# Mutations in a nanobody directed at nitrogen regulatory protein P-II

The target is nitrogen regulatory protein P-II from the Terrabacteria group: MKEVMCIIRLNKVNKTKEALAEAGFPSITCRKVLGRGKKSIDKAYAEAYVEAGEIPPSSYGENLSERGRLIPKRFITLVVKDDEVKTVVDAVISVNSTGTPGDGKIFILPVDEVYRVRDGQSGESAI

The starting binder is a nanobody, numbered sequentially along its chain: EVKLVESGGGLVQPGGSLRLSCAASGSFFSLHTMGWYRQTPGKQRDLVADISLYGDTNYGDSVKGRFTISRDNTKNTVYLQMNSLKPEDTAVYYCYGSFGRRRDYWGQGTQVTVSS

Predicted complex (target, then binder):
Amino acid sequence: MKEVMCIIRLNKVNKTKEALAEAGFPSITCRKVLGRGKKSIDKAYAEAYVEAGEIPPSSYGENLSERGRLIPKRFITLVVKDDEVKTVVDAVISVNSTGTPGDGKIFILPVDEVYRVRDGQSGESAI
Amino acid sequence: EVKLVESGGGLVQPGGSLRLSCAASGSFFSLHTMGWYRQTPGKQRDLVADISLYGDTNYGDSVKGRFTISRDNTKNTVYLQMNSLKPEDTAVYYCYGSFGRRRDYWGQGTQVTVSS
Repeated sequence: MKEVMCIIRLNKVNKTKEALAEAGFPSITCRKVLGRGKKSIDKAYAEAYVEAGEIPPSSYGENLSERGRLIPKRFITLVVKDDEVKTVVDAVISVNSTGTPGDGKIFILPVDEVYRVRDGQSGESAI
Repeated sequence: EVKLVESGGGLVQPGGSLRLSCAASGSFFSLHTMGWYRQTPGKQRDLVADISLYGDTNYGDSVKGRFTISRDNTKNTVYLQMNSLKPEDTAVYYCYGSFGRRRDYWGQGTQVTVSS
């Protein structure tokens, strides 16, 4: 089993979820990812929300973005069988690739065991 | 949900040609593997051809060199160009598609008859 971890643009999240659901992977985790370092994150943070058509959180500061600085992204993760990794990767790339910097990255991590909390089932049947 | 509709079947003389089309409704067609199976009465469905999302093609041995599969992602359509048709090619041709865990989208089939 593998964890597929995707760092992608905010404005691509919904389409990415749709593609994964169409491929039969509706159960994903999505969370906010702060970029490298903490400096200048607040303005880039606001700009990324505006590009995605979202309102920034009320706790958002007003710091300005700096050159070479990090931009807020979304973290999408899911656990799949080894033979399903390529399908997920292809779907994410298809939706997110623009050929420009900032399209994102995909990390593939090994997962030793999975347990479903509801009934205690383990292994591939639990994902 | 993806729905597949075949067209282009019919009666043709030996040595003739037909072009089958399969139109898909639904999203993310470009991510699907698409293809064609055929079935004669009393036999299992046999692979005729498929085409991956990358454009990689695979053909059944009996049709290599005579049939060509292609796709047009802007029209959500897969094509099967069938040349040098033989009586043995007479069958019902089914379009199919797959995407990850979503497998076995099938059309209702189109009849191809190769006869004098």

All structures and outcomes here are computed predictions, not measurements.

Design 1. For the R101G variant, the predicted strength of binding shrinks sharply. In the starting binder, which serves as the baseline, Arg101 of CDR3 forms a salt bridge with target Glu84, lies against target Gly24 and Phe25, and hydrogen-bonds to the Gly24 backbone. Its main chain also bonds to that of target Ala23. Glycine could in principle keep this main-chain bond, yet the variant cannot be placed reliably on the target, which suggests that the side chain matters.

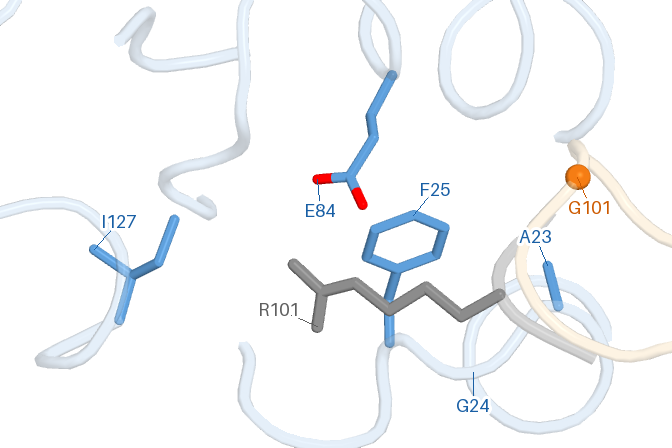
R101G on the baseline pose near target Ala23, Gly24, Phe25 and Glu84, with the old residue in gray, the new in orange and the target's in blue. Each close-up shows one of several predicted models, with close polar atoms joined by dashes; the text counts only contacts that most of the models share.

Design 2. When L31H and R101K enter the binder together, predicted affinity falls steeply. Leu31 of CDR1 rests on target Ala91 and Ser94, and histidine makes that position more polar. Lysine keeps the charge of Arg101 but lacks its flat guanidinium group. No dependable complex emerges, and the loss cannot be assigned to either mutation alone.

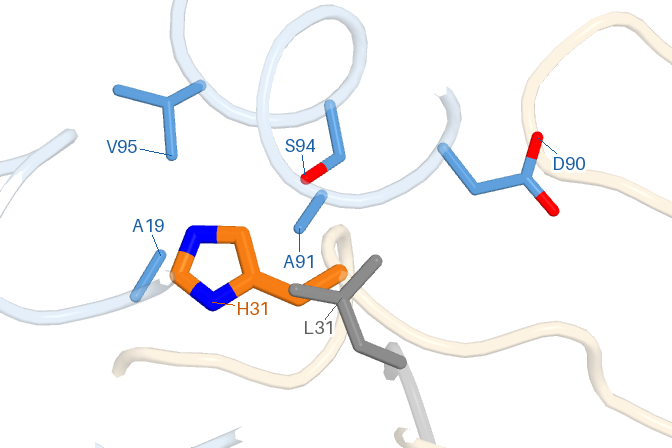
L31H near target Ala19, Asp90, Ala91 and Ser94.

Design 3. The predicted outcome of R101L for engagement of the target is a large loss. Leucine offers a nonpolar surface that might suit target Phe25, but it cannot pair with Glu84, and the binder finds no convincing position. Hydrophobic bulk appears to be no substitute for the reach and polar tip of arginine.

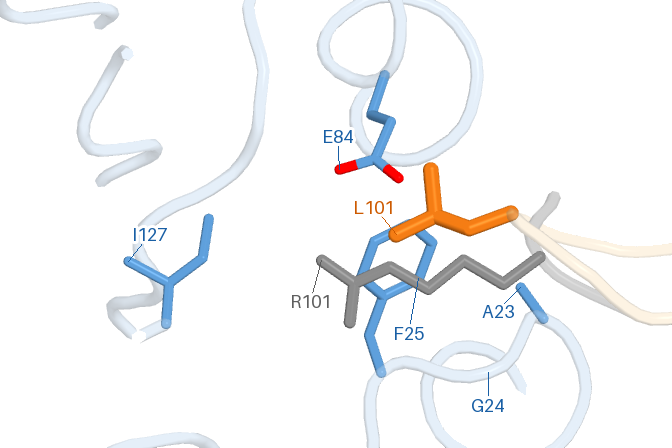
R101L on the baseline pose, beside target Gly24, Phe25 and Glu84.

Design 4. With H32Y, the modelled strength of binding grows. His32 of CDR1 only grazes Glu22, on a target helix, whereas tyrosine lies against that residue and hydrogen-bonds to it. The longer side chain probably brings a donor within reach of the glutamate. This design becomes the baseline.

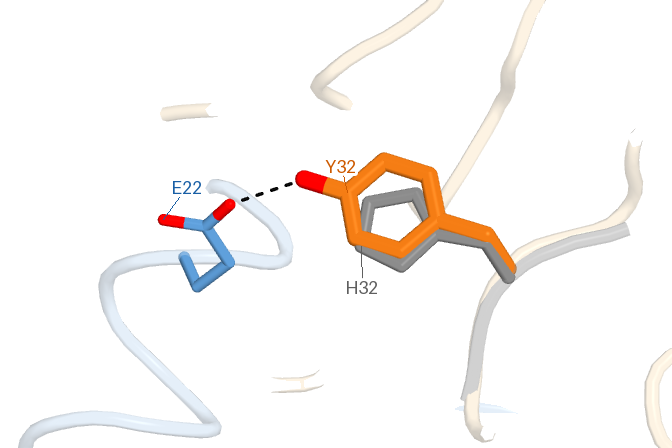
H32Y beside target Glu22.

Design 5. When G100N is put into the binder, expected affinity drops greatly. Gly100 of CDR3 makes only glancing contact with target Ala23, Phe25 and Thr87, yet the asparagine variant has no reliable binding mode. There may be too little room for a side chain, or the loop may need a backbone conformation that favors glycine.

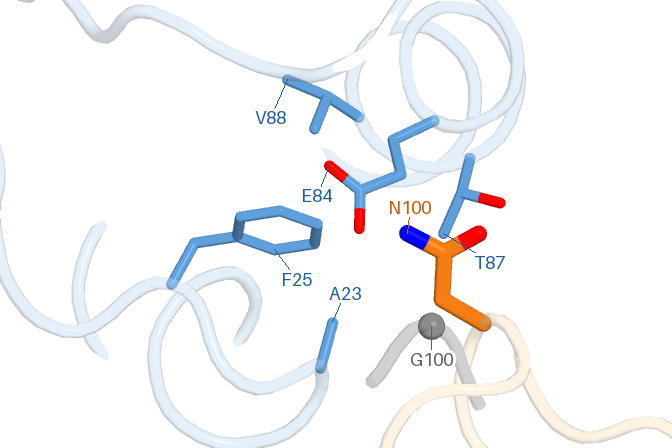
G100N on the baseline pose, among target Ala23, Phe25, Glu84 and Thr87.

Design 6. The computed outcome of Y54S with G100S is a large loss of engagement. In the baseline, Tyr54 of CDR2 leans on target Asp90 and hydrogen-bonds to it. Serine keeps a hydroxyl but gives up the ring and its reach, while the second mutation again adds a side chain at position 100. Either change could explain why no credible complex is found.

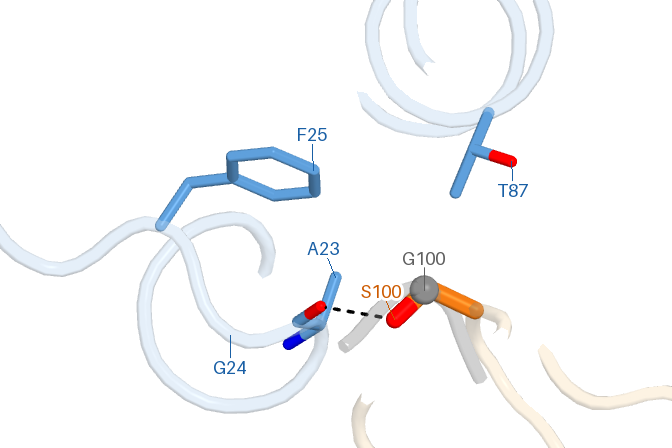
G100S near target Ala23, Gly24, Phe25 and Thr87.

Design 7. For the variant with S27G and L53M, the predicted strength of binding stays about the same. Position 27 of CDR1 brushes target Glu22 as either serine or glycine, and methionine at position 53 of CDR2 rests on target Asp90 as leucine does. Neither mutation is carried forward.

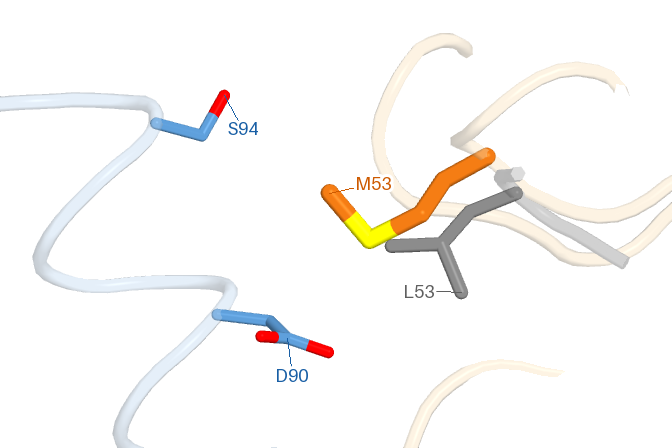
L53M beside target Asp90 and Ser94.

Design 8. When the binder takes S52D and Y54W, predicted affinity rises. Trp54 keeps the hydrogen bond and packing with target Asp90 and extends along the helix to Ile93 and Ser94, although binder Leu31 loses touch with target Ala91. Position 52 of CDR2 has no consistent target contact before or after. The larger aromatic ring is thus the likelier cause, but the two mutations are not tested separately. Both join the baseline.

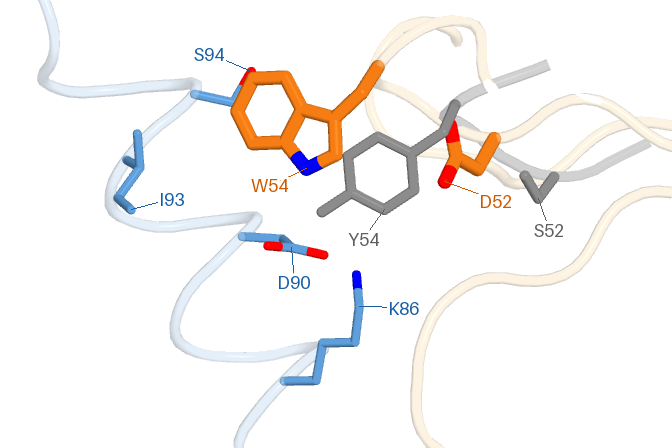
Y54W and S52D with target Lys86, Asp90, Ile93 and Ser94.

Design 9. The modelled result of L53D is a severe loss of engagement. Leu53 sits against target Asp90, so aspartate would put one carboxylate beside another while removing nonpolar surface. Repulsion is a plausible cause, though there is no trustworthy structure of the variant complex to show it.

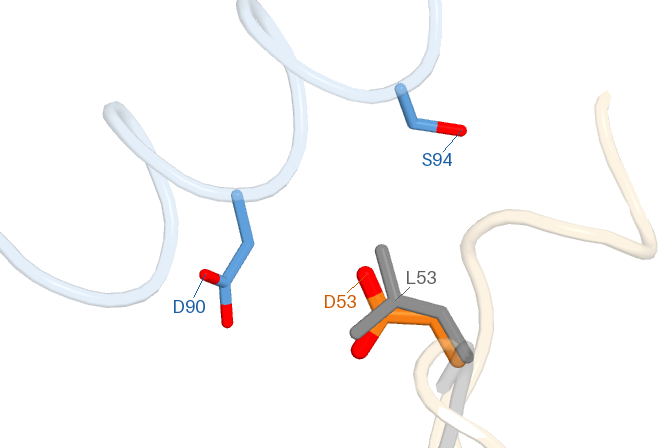
L53D on the baseline pose, beside target Asp90 and Ser94.

Design 10. For the L53A variant, predicted binding weakens. Alanine makes no steady contact with the target, and neighboring Trp54 loses target Ile93 and Ser94. Binder Leu31 picks up target Ala91 and Ser94 without making good the loss. Leucine may therefore help to position the tryptophan as well as touching the target itself.

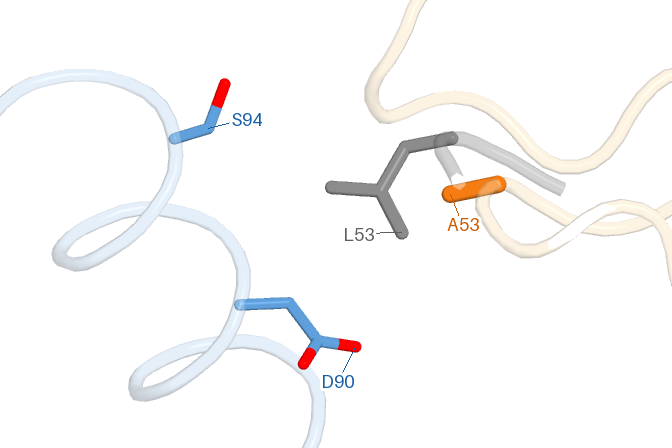
L53A near target Asp90 and Ser94.

Design 11. When R101Y is introduced, computed affinity falls sharply, and the binder has no well-defined placement. Tyrosine is large and can donate a hydrogen bond, but it cannot reproduce the salt bridge to target Glu84. As with glycine and leucine, the missing charge may be part of the cause.

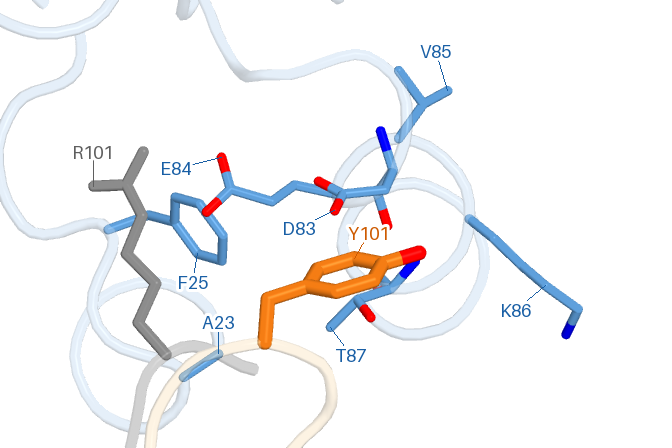
R101Y on the baseline pose, near target Ala23, Phe25, Glu84 and Thr87.

Design 12. The predicted outcome of F28N with Y32D is a large loss. Phe28 of CDR1 covers target Lys15, Glu18, Ala19 and Glu22, and Tyr32 hydrogen-bonds to that same Glu22. The pair removes both rings and brings a negative charge toward an acidic patch. No reliable complex results, and the share of each mutation is unresolved.

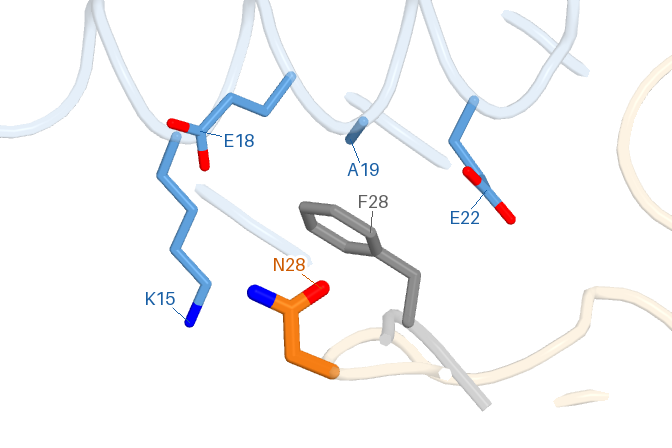
F28N on the baseline pose, with target Lys15, Glu18, Ala19 and Glu22.

Design 13. For the R102N variant, the expected strength of binding grows. Arg102 of CDR3 hydrogen-bonds to the backbone of target Ala21 and Glu22 and lies against Glu22 and Ala23, whereas asparagine makes no lasting contact. Binder Arg103 now bonds to the Glu22 backbone and rests on Ala23, and binder Phe99 reaches target Ala19, while Arg101 lets go of target Gly24. The gain seems to come from this rearrangement of the loop's contacts. R102N joins the baseline.

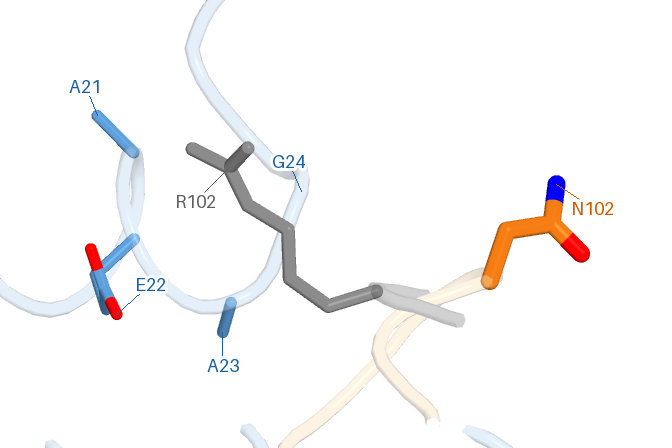
R102N with target Ala21, Glu22, Ala23 and Gly24.

Design 14. When F28N is put in alone, predicted affinity falls. Asn28 still touches target Glu22, and both it and binder Ser27 gain hydrogen bonds to that residue. However, the ring's contacts with target Glu18 and Ala19 disappear, and binder Arg103 loses target Gly24. The new bonds, which must compete with water, apparently do not repay the lost packing.

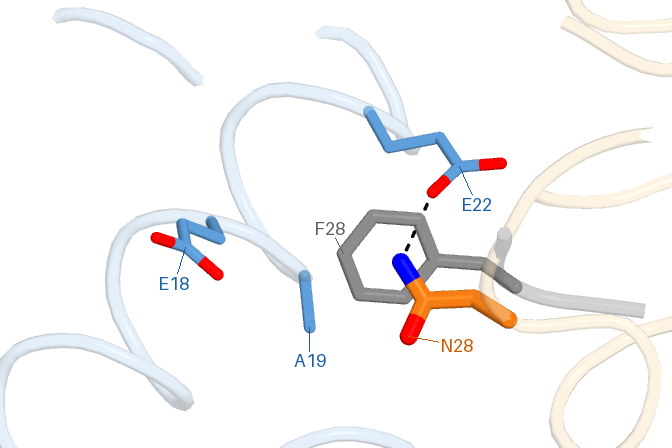
F28N beside target Glu18, Ala19 and Glu22.

Design 15. The computed outcome of L53M alone is a loss of engagement. Met53 still meets target Asp90, but binder Trp54 loses target Ile93 and Ser94, and binder Phe99 loses target Ala19. New contacts from Phe28 to target Lys15 and from Arg103 to target Glu22 do not compensate. Methionine is tolerated in design 7, alongside S27G and with tyrosine at position 54, so the branched shape of leucine may matter more beside tryptophan.

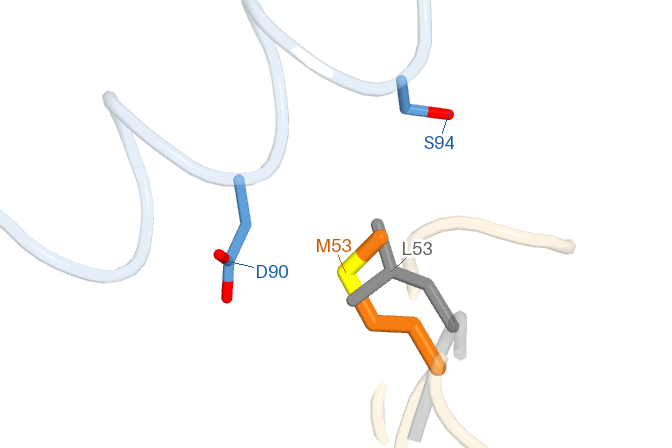
L53M with target Asp90 and Ser94.

Design 16. For the F99E variant, modelled binding weakens greatly, leaving no dependable pose. Phe99 of CDR3 spans two target helices, touching Ala19, Glu22 and Ala23 on one and Thr87 and Ala91 on the other. A carboxylate is probably costly to bury on this alanine-rich surface, particularly next to Glu22.

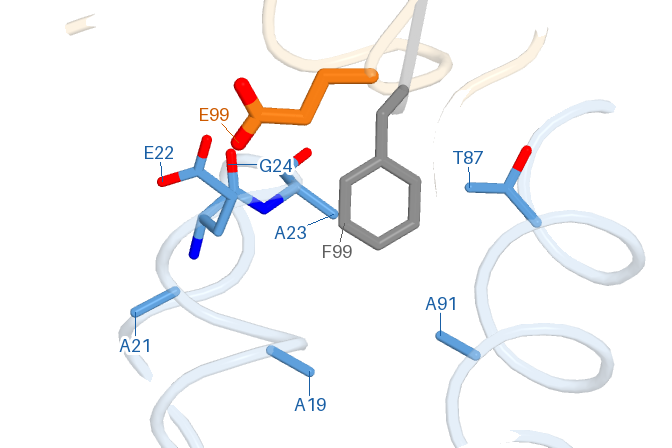
F99E on the baseline pose, among target Ala19, Glu22, Ala23, Thr87 and Ala91.

Design 17. When the binder takes R103Y, predicted affinity declines. Arg103 hydrogen-bonds to the backbone of target Glu22 and lies over Ala23 and Gly24, while tyrosine finds no stable contact. Binder Arg101 regains target Gly24 and packs against Glu84, but Phe99 loses target Ala19. Arginine probably suits this site because the end of a helix exposes carbonyl groups to a positively charged donor.

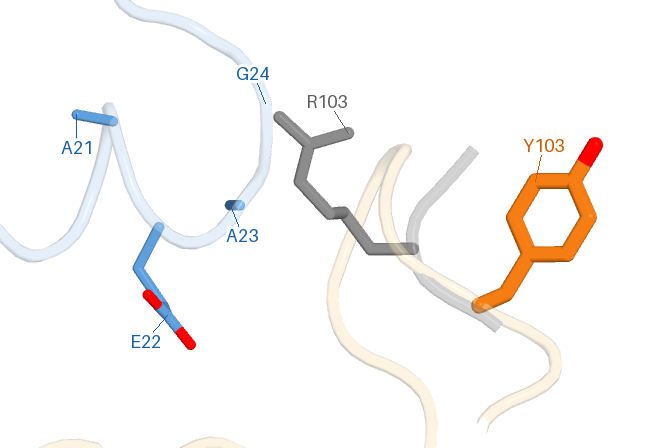
R103Y near target Ala21, Glu22, Ala23 and Gly24.

The best binder overall is design 13, carrying H32Y, S52D, Y54W and R102N. It is predicted to bind far better than the starting nanobody, with moderate confidence in the modelled interface. Its sequence is: EVKLVESGGGLVQPGGSLRLSCAASGSFFSLYTMGWYRQTPGKQRDLVADIDLWGDTNYGDSVKGRFTISRDNTKNTVYLQMNSLKPEDTAVYYCYGSFGRNRDYWGQGTQVTVSS

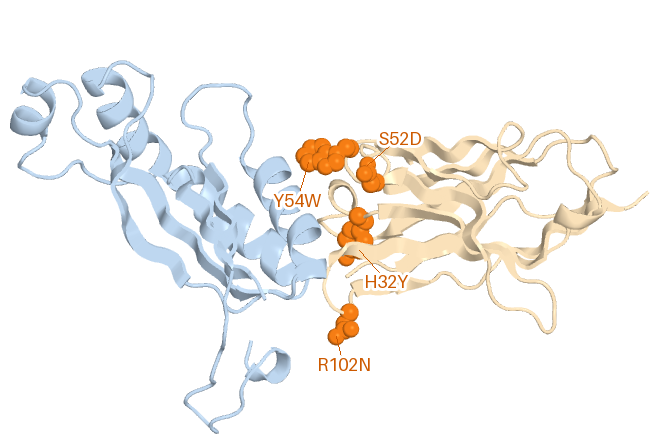
The whole final complex, with the target pale blue, the binder pale orange and the side chains from H32Y, S52D, Y54W and R102N as orange spheres.

Against this target, the predictions favor aromatic side chains laid over two helices, with hydrogen-bond donors and positive charge facing the acidic residues. In the binder, Phe28 covers target Glu18, Ala19 and Glu22, Tyr32 bonds to Glu22, and Phe99 bridges the helices. Trp54, tested only together with Asp52, covers target Asp90, Ile93 and Ser94 and fares best with leucine at position 53. Arginine is preferred at position 101, opposite target Glu84, and at 103, by the end of the first helix, whereas position 102 needs no direct contact.

The predictions disfavor acidic residues at binder positions 53 and 99, trading the Phe28 ring for a small polar group, and every tested replacement of Arg101. Position 100 is best left as glycine, however slight its contacts appear.